# Substitutions in a nanobody against an Acidicapsa response regulator

The target is a response regulator transcription factor from Acidicapsa, possibly one domain of it: MHWKLREVTARIGVVSREPIRLAGLETVFEKIPSIELVNATLHELLADSSLGYIILDLSDHDGWIDMQQMVRSMRPDIRQIVLGPGVGDEMILRSIMAGARAFLHSSSGAFAVRRAVESVIQGTIWAPRRVLSLLADKYLNQQQLATSPATPLSPREKQVLDLIMTARSNREIADELGIEERTVKAYVASLLRKTGAENRVSLSIQKMQESMRSQRAVSGWNSAISNAPWETP

The starting binder is a nanobody, numbered sequentially like the target: EVQLQASGGGLVQAGGSLRLSCAASRSILNIEVNGWYRQAPGKQRELVASIFDDGFLFYPDSVKGRFAISRDNAENTVYLQMNSLKPEDTAVYYCNTLTKSLRMFWGQGTQVTVSS

Folding the sequences together gives this model.
């Protein structure tokens, strides 16, 4: 039997108006020592700077985007995990734009909620692939290149970043580098902090844009591609 | 149906003050938070003040120390005192109410214009 180092504790607030659903959420996480579920008033949750995540049980279709926007206004740093009604991709995209990093139907099972939470802690957006594609396209159309923060990356962080850019999973990165998956998760969290990227998608886009800019600056392509659409929309 | 009405906007010179009012047409039960938001042309709506049912106050750094929210429960009215106004405070100001049942009500906006 292997022992392992305890993972970093993530504290997650819960907003729900339904006691049975709240109890179900508490049951899902009670056996996961790396995750602490916090049930308190909305004010107490938003005032608690130690909370990086909040589950919003918004099964009521009306006004749920406005609730997300209020939370984002008070805590732009908090990552939202939304349990919402059955809606189409456009509404899910709106939810993500309003602060969600996961959107699940309120009928989702406890295991799916757990997996979504774990993915969000790792900087992944939990949403349908088509919604993720729409989000990436919207980001590219609205922003030029982001200036990279000056914080240098360690050699190991650069290795992890390179493998992220080739669409490797955390498990695949761990296997490639000969380290534990939990260690890869720690490097991913450090990369997000050091680069200022909000999630893995933003990190990948930011580094892709930086790579394209560096290649143009080194080569004689500058005059030939100065009118490239993605540089001058 | 509950209606919120924001008023008290207008034109003011930089450094001046304004007081906005937000009146509800009837009492709203089980209030969680009252808030003031603003939206400048071409920008997203942003929170500028909130007051919770237990009296806790929140202000973003951009207005902290200059704006003050208050509530008069007897009059069903929420106020926003805005002092030391700057041109960047120019926007349409909206009030809202969130209930403990997660229902959100928005008022009509009132224009605030701060000249340099």
């Amino acid at each position: 039997m292997h022992w392992k180092l305890r993972e970093v504790t993530a504290r997650i607030g819960v907003v729900s108006r339904e006691p049975i659903r709240l109890a179900g959420l508490e049951t899902v996480f009670e056996k996961i020592p790396s995750i602490e579920l916090v049930n308190a008033t909305l004010h107490e949750l938003l005032a608690d700077s130690s909370l990086g995540y909040i589950i919003l049980d918004l099964s009521d279709h009306d006004g749920w985007i406005d609730m997300q926007q209020m939370v984002r206004s008070m805590r732009p740093d908090i990552r939202q995990i939304v349990l919402g009604p059955g809606v189409g991709d456009e509404m899910i995209l709106r939810s993500i734009m309003a602060g969600a990093r996961a959107f699940l139907h309120s009928s989702s099972g406890a295991f799916a909620v757990r997996r979504a939470v774990e993915s969000v802690i790792q900087g992944t957006i939990w949403a349908p692939r088509r919604v993720l594609s729409l989000l990436a396209d919207k980001y590219l159309n609205q922003q030029q290149l982001a200036t990279s923060p000056a914080t240098p990356l360690s050699p190991r962080e650069k290795q992890v970043l390179d493998l992220i850019m080739t669409a490797r999973s955390n498990r695949e990165i761990a296997d490639e580098l000969g380290i534990e998956e939990r260690t890869v998760k720690a490097y991913v969290a450090s990369l997000l902090r050091k680069t200022g990227a909000e999630n893995r998608v933003s990190l990948s886009i930011q580094k892709m844009q930086e790579s394209m800019r560096s290649q143009r600056a080194v080569s004689g392509w500058n005059s030939a591609i100065s009118n490239a659409p993605w540089e001058t929309p | 149906e509950v209606q919120l009405q924001a008023s008290g906007g207008g034109l003011v010179q930089a450094g001046g003050s304004l007081r906005l009012s937000c009146a509800a047409s009837r009492s709203i039960l089980n209030i969680e938070v009252n808030g003031w938001y603003r939206q400048a042309p071409g920008k997203q709506r942003e929170l500028v003040a909130s007051i919770f049912d237990d009296g806790f106050l929140f202000y973003p750094d951009s207005v902290k120390g200059r704006f003050a929210i208050s509530r008069d429960n007897a009059e069903n009215t929420v106020y926003l005192q805005m002092n030391s106004l700057k041109p960047e405070d120019t926007a349409v100001y909206y009030c809202n109410t969130l209930t403990k049942s997660l229902r959100m009500f928005w008022g009509q906006g009132t224009q605030v214009t701060v000249s340099s």

All structures here are computed, not measured, so read every effect on binding as a prediction.

## The CDR2 loop and a CDR3 neighbor

What does F56->E do in the binder's CDR2? Predicted binding is much weaker. In the starting design, our first parent, F56 lies against H43 on a target helix, while the mutant has no reliably modelled binding position. Glutamate might seem a reasonable partner for histidine, but the result suggests that this spot prefers a broad ring surface to a negative charge.

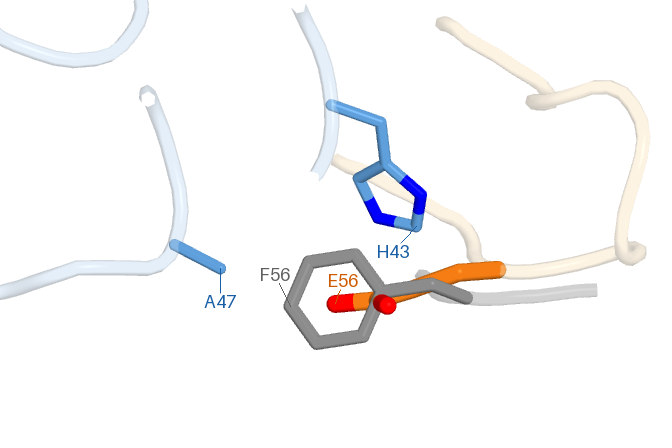
Binder substitution F56->E near target H43 and A47, with the old side chain gray, the new one orange and target residues blue. Here and below, any dashes link polar atoms that lie close in one sampled model; the text counts only contacts that most of the models share.

How does the binder fare with D54->L in CDR2 together with K100->E in CDR3? The modelled interface improves, and this mutant becomes the parent. D54 touches and hydrogen-bonds to target H43, whereas L54 only grazes P233 at the end of the target chain. Neither lysine nor glutamate at 100 holds a consistent contact, but binder F52 now reaches target L46. That added hydrophobic packing may help offset the lost hydrogen bond, though we cannot tell which substitution is responsible.

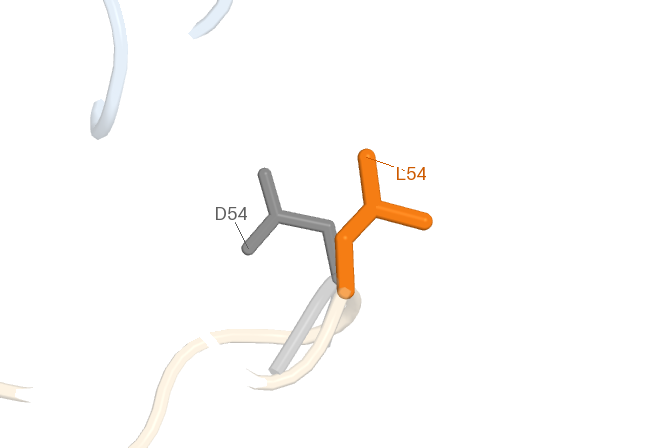
Binder substitution D54->L, with the old binder laid onto the new pose and no target residue near enough to draw.

## Nonpolar side chains in CDR2 and CDR3

Suppose we pair F52->M in CDR2 with L102->R in CDR3: what follows? The pair is computed to be strongly unfavorable. The parent's F52 nestles among target L42, H43, L46, M74 and W230, and its L102 rests on V15 in a target strand. The mutant finds no convincing pose. Trading a rigid ring for a flexible chain could be costly, as could bringing a charge to a nonpolar contact, and this mutant does not separate the two.

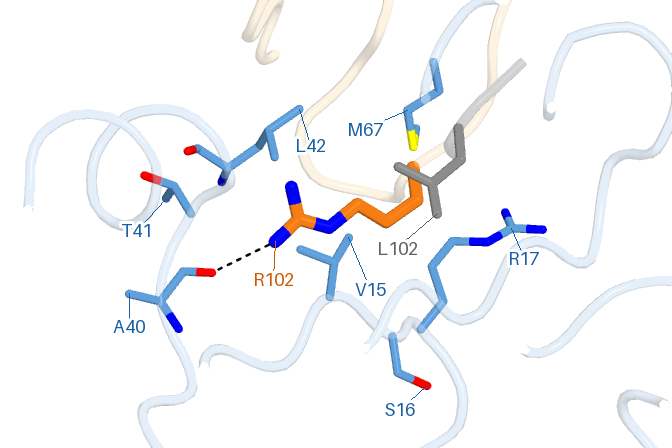
Binder substitution L102->R, with target V15, S16, R17, A40, T41, L42 and M67.

And F58->Q in CDR2, combined with L98->I in CDR3? This mutant is predicted to bind far more weakly. In the parent, F58 covers target S73, M74 and W230, while L98 meets M67 and M70. With both replaced, the binder's placement becomes uncertain. Glutamine offers a polar amide in place of a ring, and isoleucine branches closer to the backbone than leucine, so either could disturb the fit against these methionines.

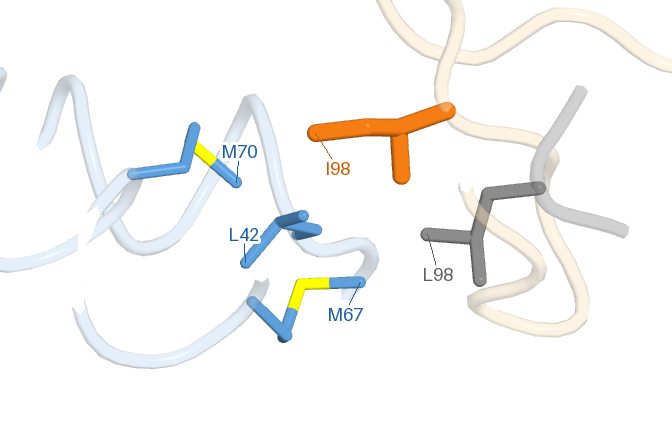
Binder substitution L98->I, with target L42, M67 and M70.

What about L102->V on its own? The predicted effect is sharply negative. The parent's leucine reaches target V15, but with valine no dependable complex emerges. Valine is just as uncharged and is one carbon shorter, so hydrophobicity alone seems insufficient. Leucine's length and shape probably matter here, which would also fit the earlier mutant carrying arginine.

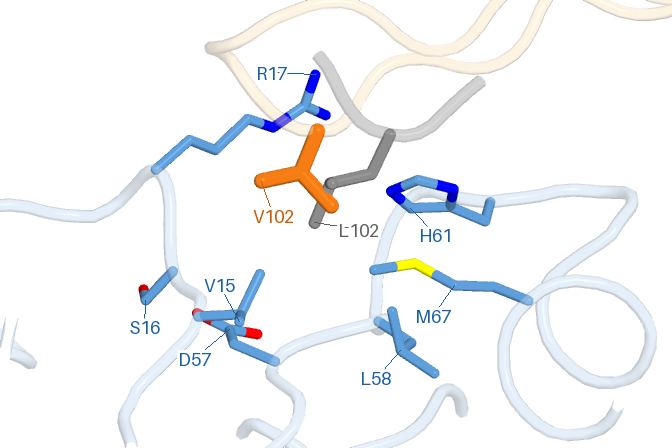
Binder substitution L102->V, with target V15, S16, R17, D57, L58, H61 and M67.

## Binder position 58

What comes of adding a hydroxyl, with F58->Y? The modelled interface deteriorates greatly. Tyrosine keeps the contact with target M74 and hydrogen-bonds to the backbone of S73, but it loses phenylalanine's packing against S73 and W230. Perhaps satisfying the hydroxyl holds the ring in a poorer position. A new hydrogen bond does not guarantee a better design.

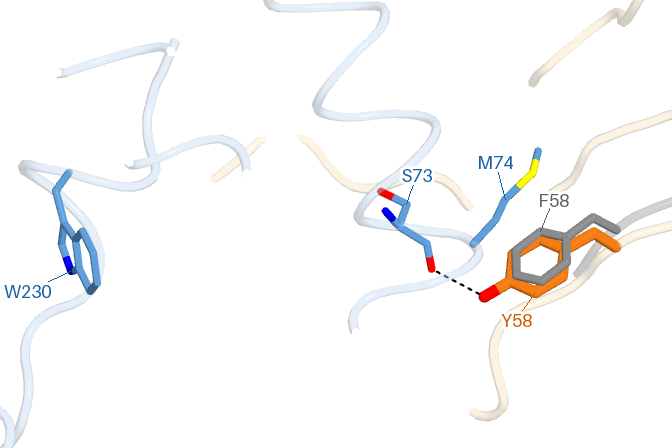
Binder substitution F58->Y, with target S73, M74 and W230.

How does an aliphatic side chain do, in F58->L? Again, predicted binding is much weaker. The phenyl ring's contacts with target S73, M74 and W230 give way to a pose too uncertain to interpret. Leucine is nonpolar but smaller and not flat, so it may cover too little of the helix surface.

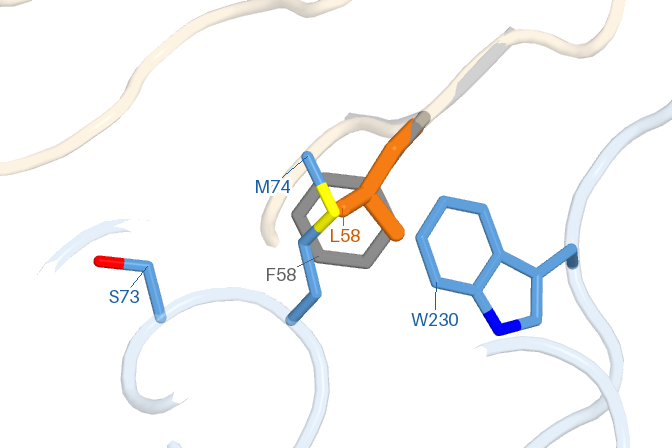
Binder substitution F58->L, with the mutant laid onto the parent's pose beside target S73, M74 and W230.

Where does F58->W take us? The mutant is predicted to bind more tightly, and it is the new parent. The pose shifts, and tryptophan keeps the contacts with target S73 and M74 while giving up W230. Its broad indole may cover this stretch of helix better, and aromatic rings often pair well with methionine sulfur. Since both tyrosine and tryptophan lose W230, that contact alone cannot explain their different outcomes.

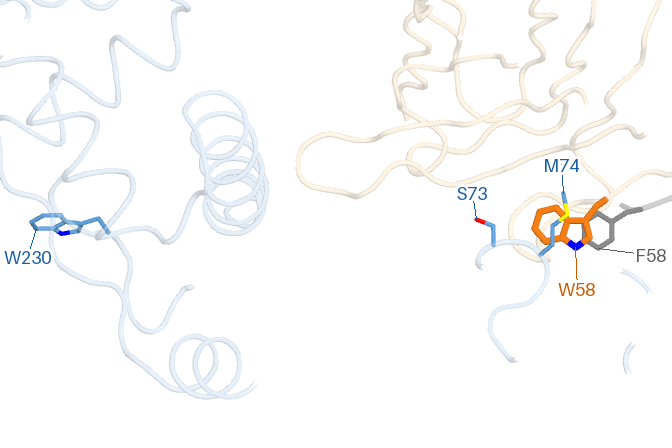
Binder substitution F58->W, with target S73, M74 and W230.

From this parent, what is the effect of W58->S? It is computed to be highly unfavorable. Where the indole lies across target S73 and M74, serine has little surface to offer, and the binder no longer settles into a credible pose. Together, the mutants at 58 suggest a need for a large, flat and mostly nonpolar side chain.

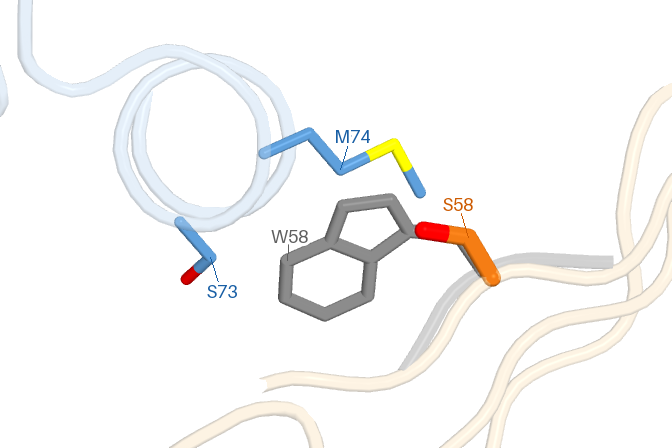
Binder substitution W58->S, with the mutant laid onto the parent's pose beside target S73 and M74.

## CDR3 and CDR1

What happens with M104->F in CDR3? Predicted binding is stronger, so the substitution is carried forward. In the parent, M104 touches target D66. Phenylalanine keeps that contact and adds the neighboring M67 as the pose shifts. A rigid ring against another methionine is a plausible source of the gain, although the repositioning may contribute too.

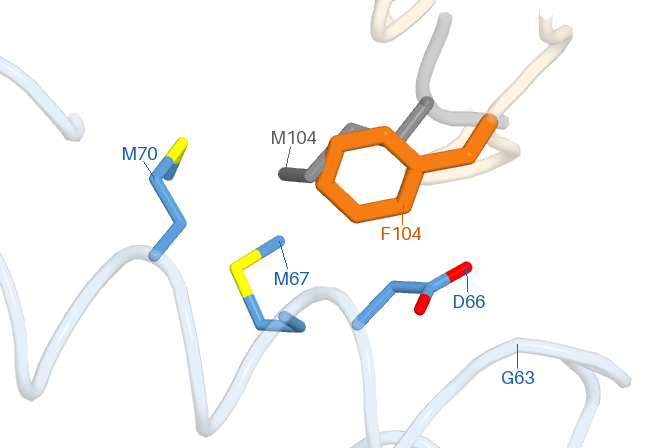
Binder substitution M104->F, with target G63, D66, M67 and M70.

One residue along, how does R103->W turn out? The predicted effect is negative, and the parent keeps its arginine. R103 only brushes H61 in a target loop, while tryptophan packs against it, so the contacts do not explain the loss. One possibility is that a positive charge suits a loop where H61 is flanked by D60 and D62.

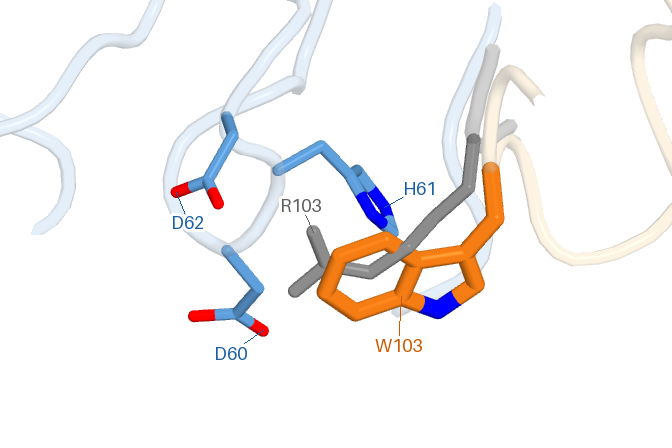
Binder substitution R103->W, with target D60, H61 and D62.

What does V33->M do in CDR1? Predicted binding is essentially unchanged, and the parent stays as it is. The pose moves, yet methionine meets target M70 just as valine does. This position appears to tolerate a longer nonpolar side chain without profiting from it.

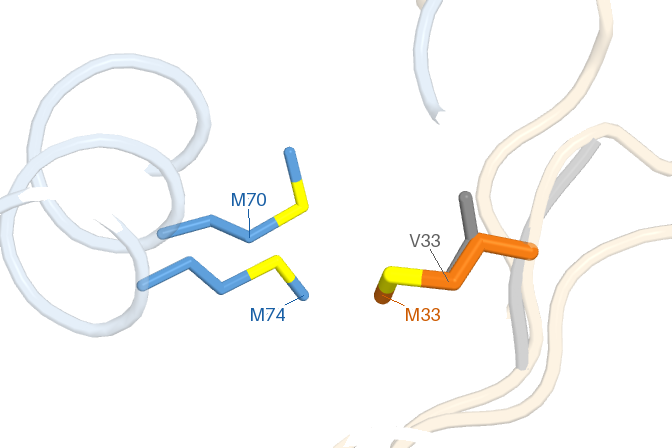
Binder substitution V33->M, with the old binder laid onto the new pose beside target M70 and M74.

## CDR2 positions 55 to 58

What if glycine gains a side chain, as in G55->N? The modelled interface deteriorates, and the substitution is dropped. Neither residue contacts the target consistently, but the pose shifts: binder F56 picks up target M74, while E32 in CDR1 loses its salt bridge to target R17. Glycine may allow a loop shape that positions the whole binder, which would explain a change felt in another CDR.

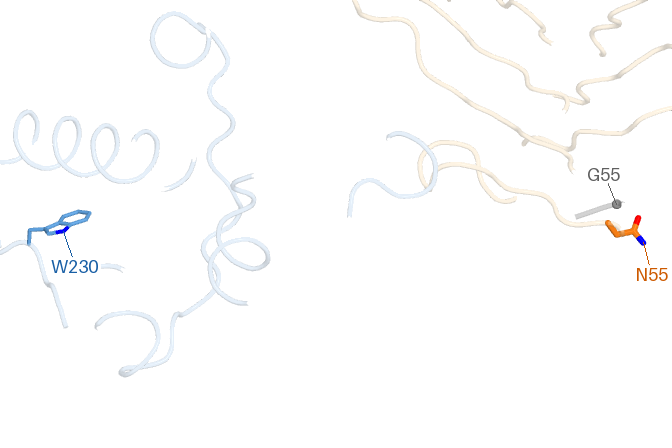
Binder substitution G55->N, with target W230.

How does F56->W work alongside W58->I? The mutant is predicted to bind much more weakly and is set aside. The parent has F56 on target H43 and W58 on S73 and M74, whereas the mutant cannot be placed with any certainty. Losing the ring at 58 fits the leucine and serine results and could be enough, so we cannot judge tryptophan at 56 separately.

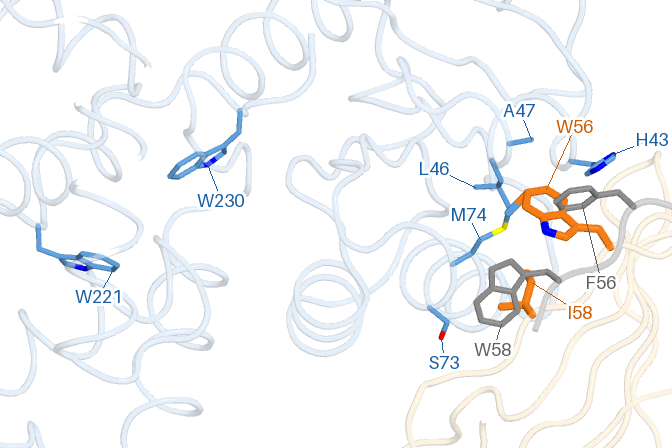
Binder substitutions F56->W and W58->I, with target H43, L46, A47, S73, M74, W221 and W230.

## The whole interface

The best design carries D54->L, K100->E, F58->W and M104->F. Its interface is modelled with confidence, and its predicted binding is far stronger than the starting design's.

Its sequence is: EVQLQASGGGLVQAGGSLRLSCAASRSILNIEVNGWYRQAPGKQRELVASIFDLGFLWYPDSVKGRFAISRDNAENTVYLQMNSLKPEDTAVYYCNTLTESLRFFWGQGTQVTVSS

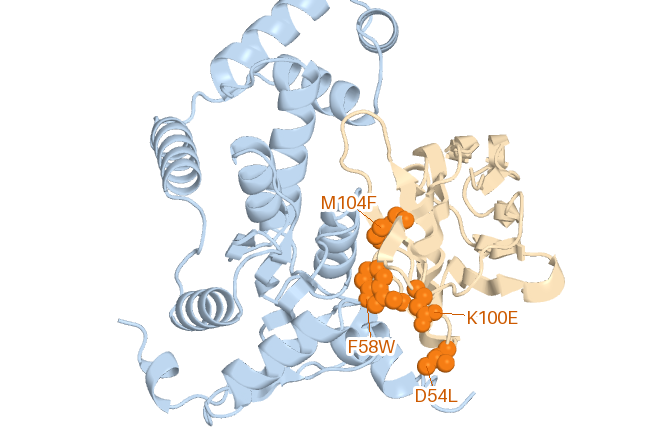
The final complex, with the target pale blue, the binder pale orange and side chains that differ from the start as orange spheres.

What does this target want from a binder? The predictions favor well-fitted nonpolar side chains against its methionine-rich helical surface. In CDR2, that means F52 against target L42, H43, L46 and M74, F56 against H43, and tryptophan at 58 over S73 and M74, which framework L47 also touches. In CDR3, they favor leucine at 102, reaching target V15, R17, H61 and M67, and phenylalanine at 104 against D66 and M67. Binder L98 also meets M67, while valine or methionine at 33 serves for M70.

Polar contacts complete the modelled interface. Binder E32 forms a salt bridge with target R17, and framework R45 forms one with D66, which also accepts a hydrogen bond from binder W106. Backbone hydrogen bonds link binder E100 to R17 and S101 to H61. Leucine at 54 and glutamate at 100 are supported only as a pair.

The predictions argue against glutamate at 56, smaller side chains or tyrosine at 58, valine at 102, tryptophan at 103 and asparagine in place of G55. They favor shape and coverage at the nonpolar contacts over an extra hydrogen bond or added bulk for its own sake.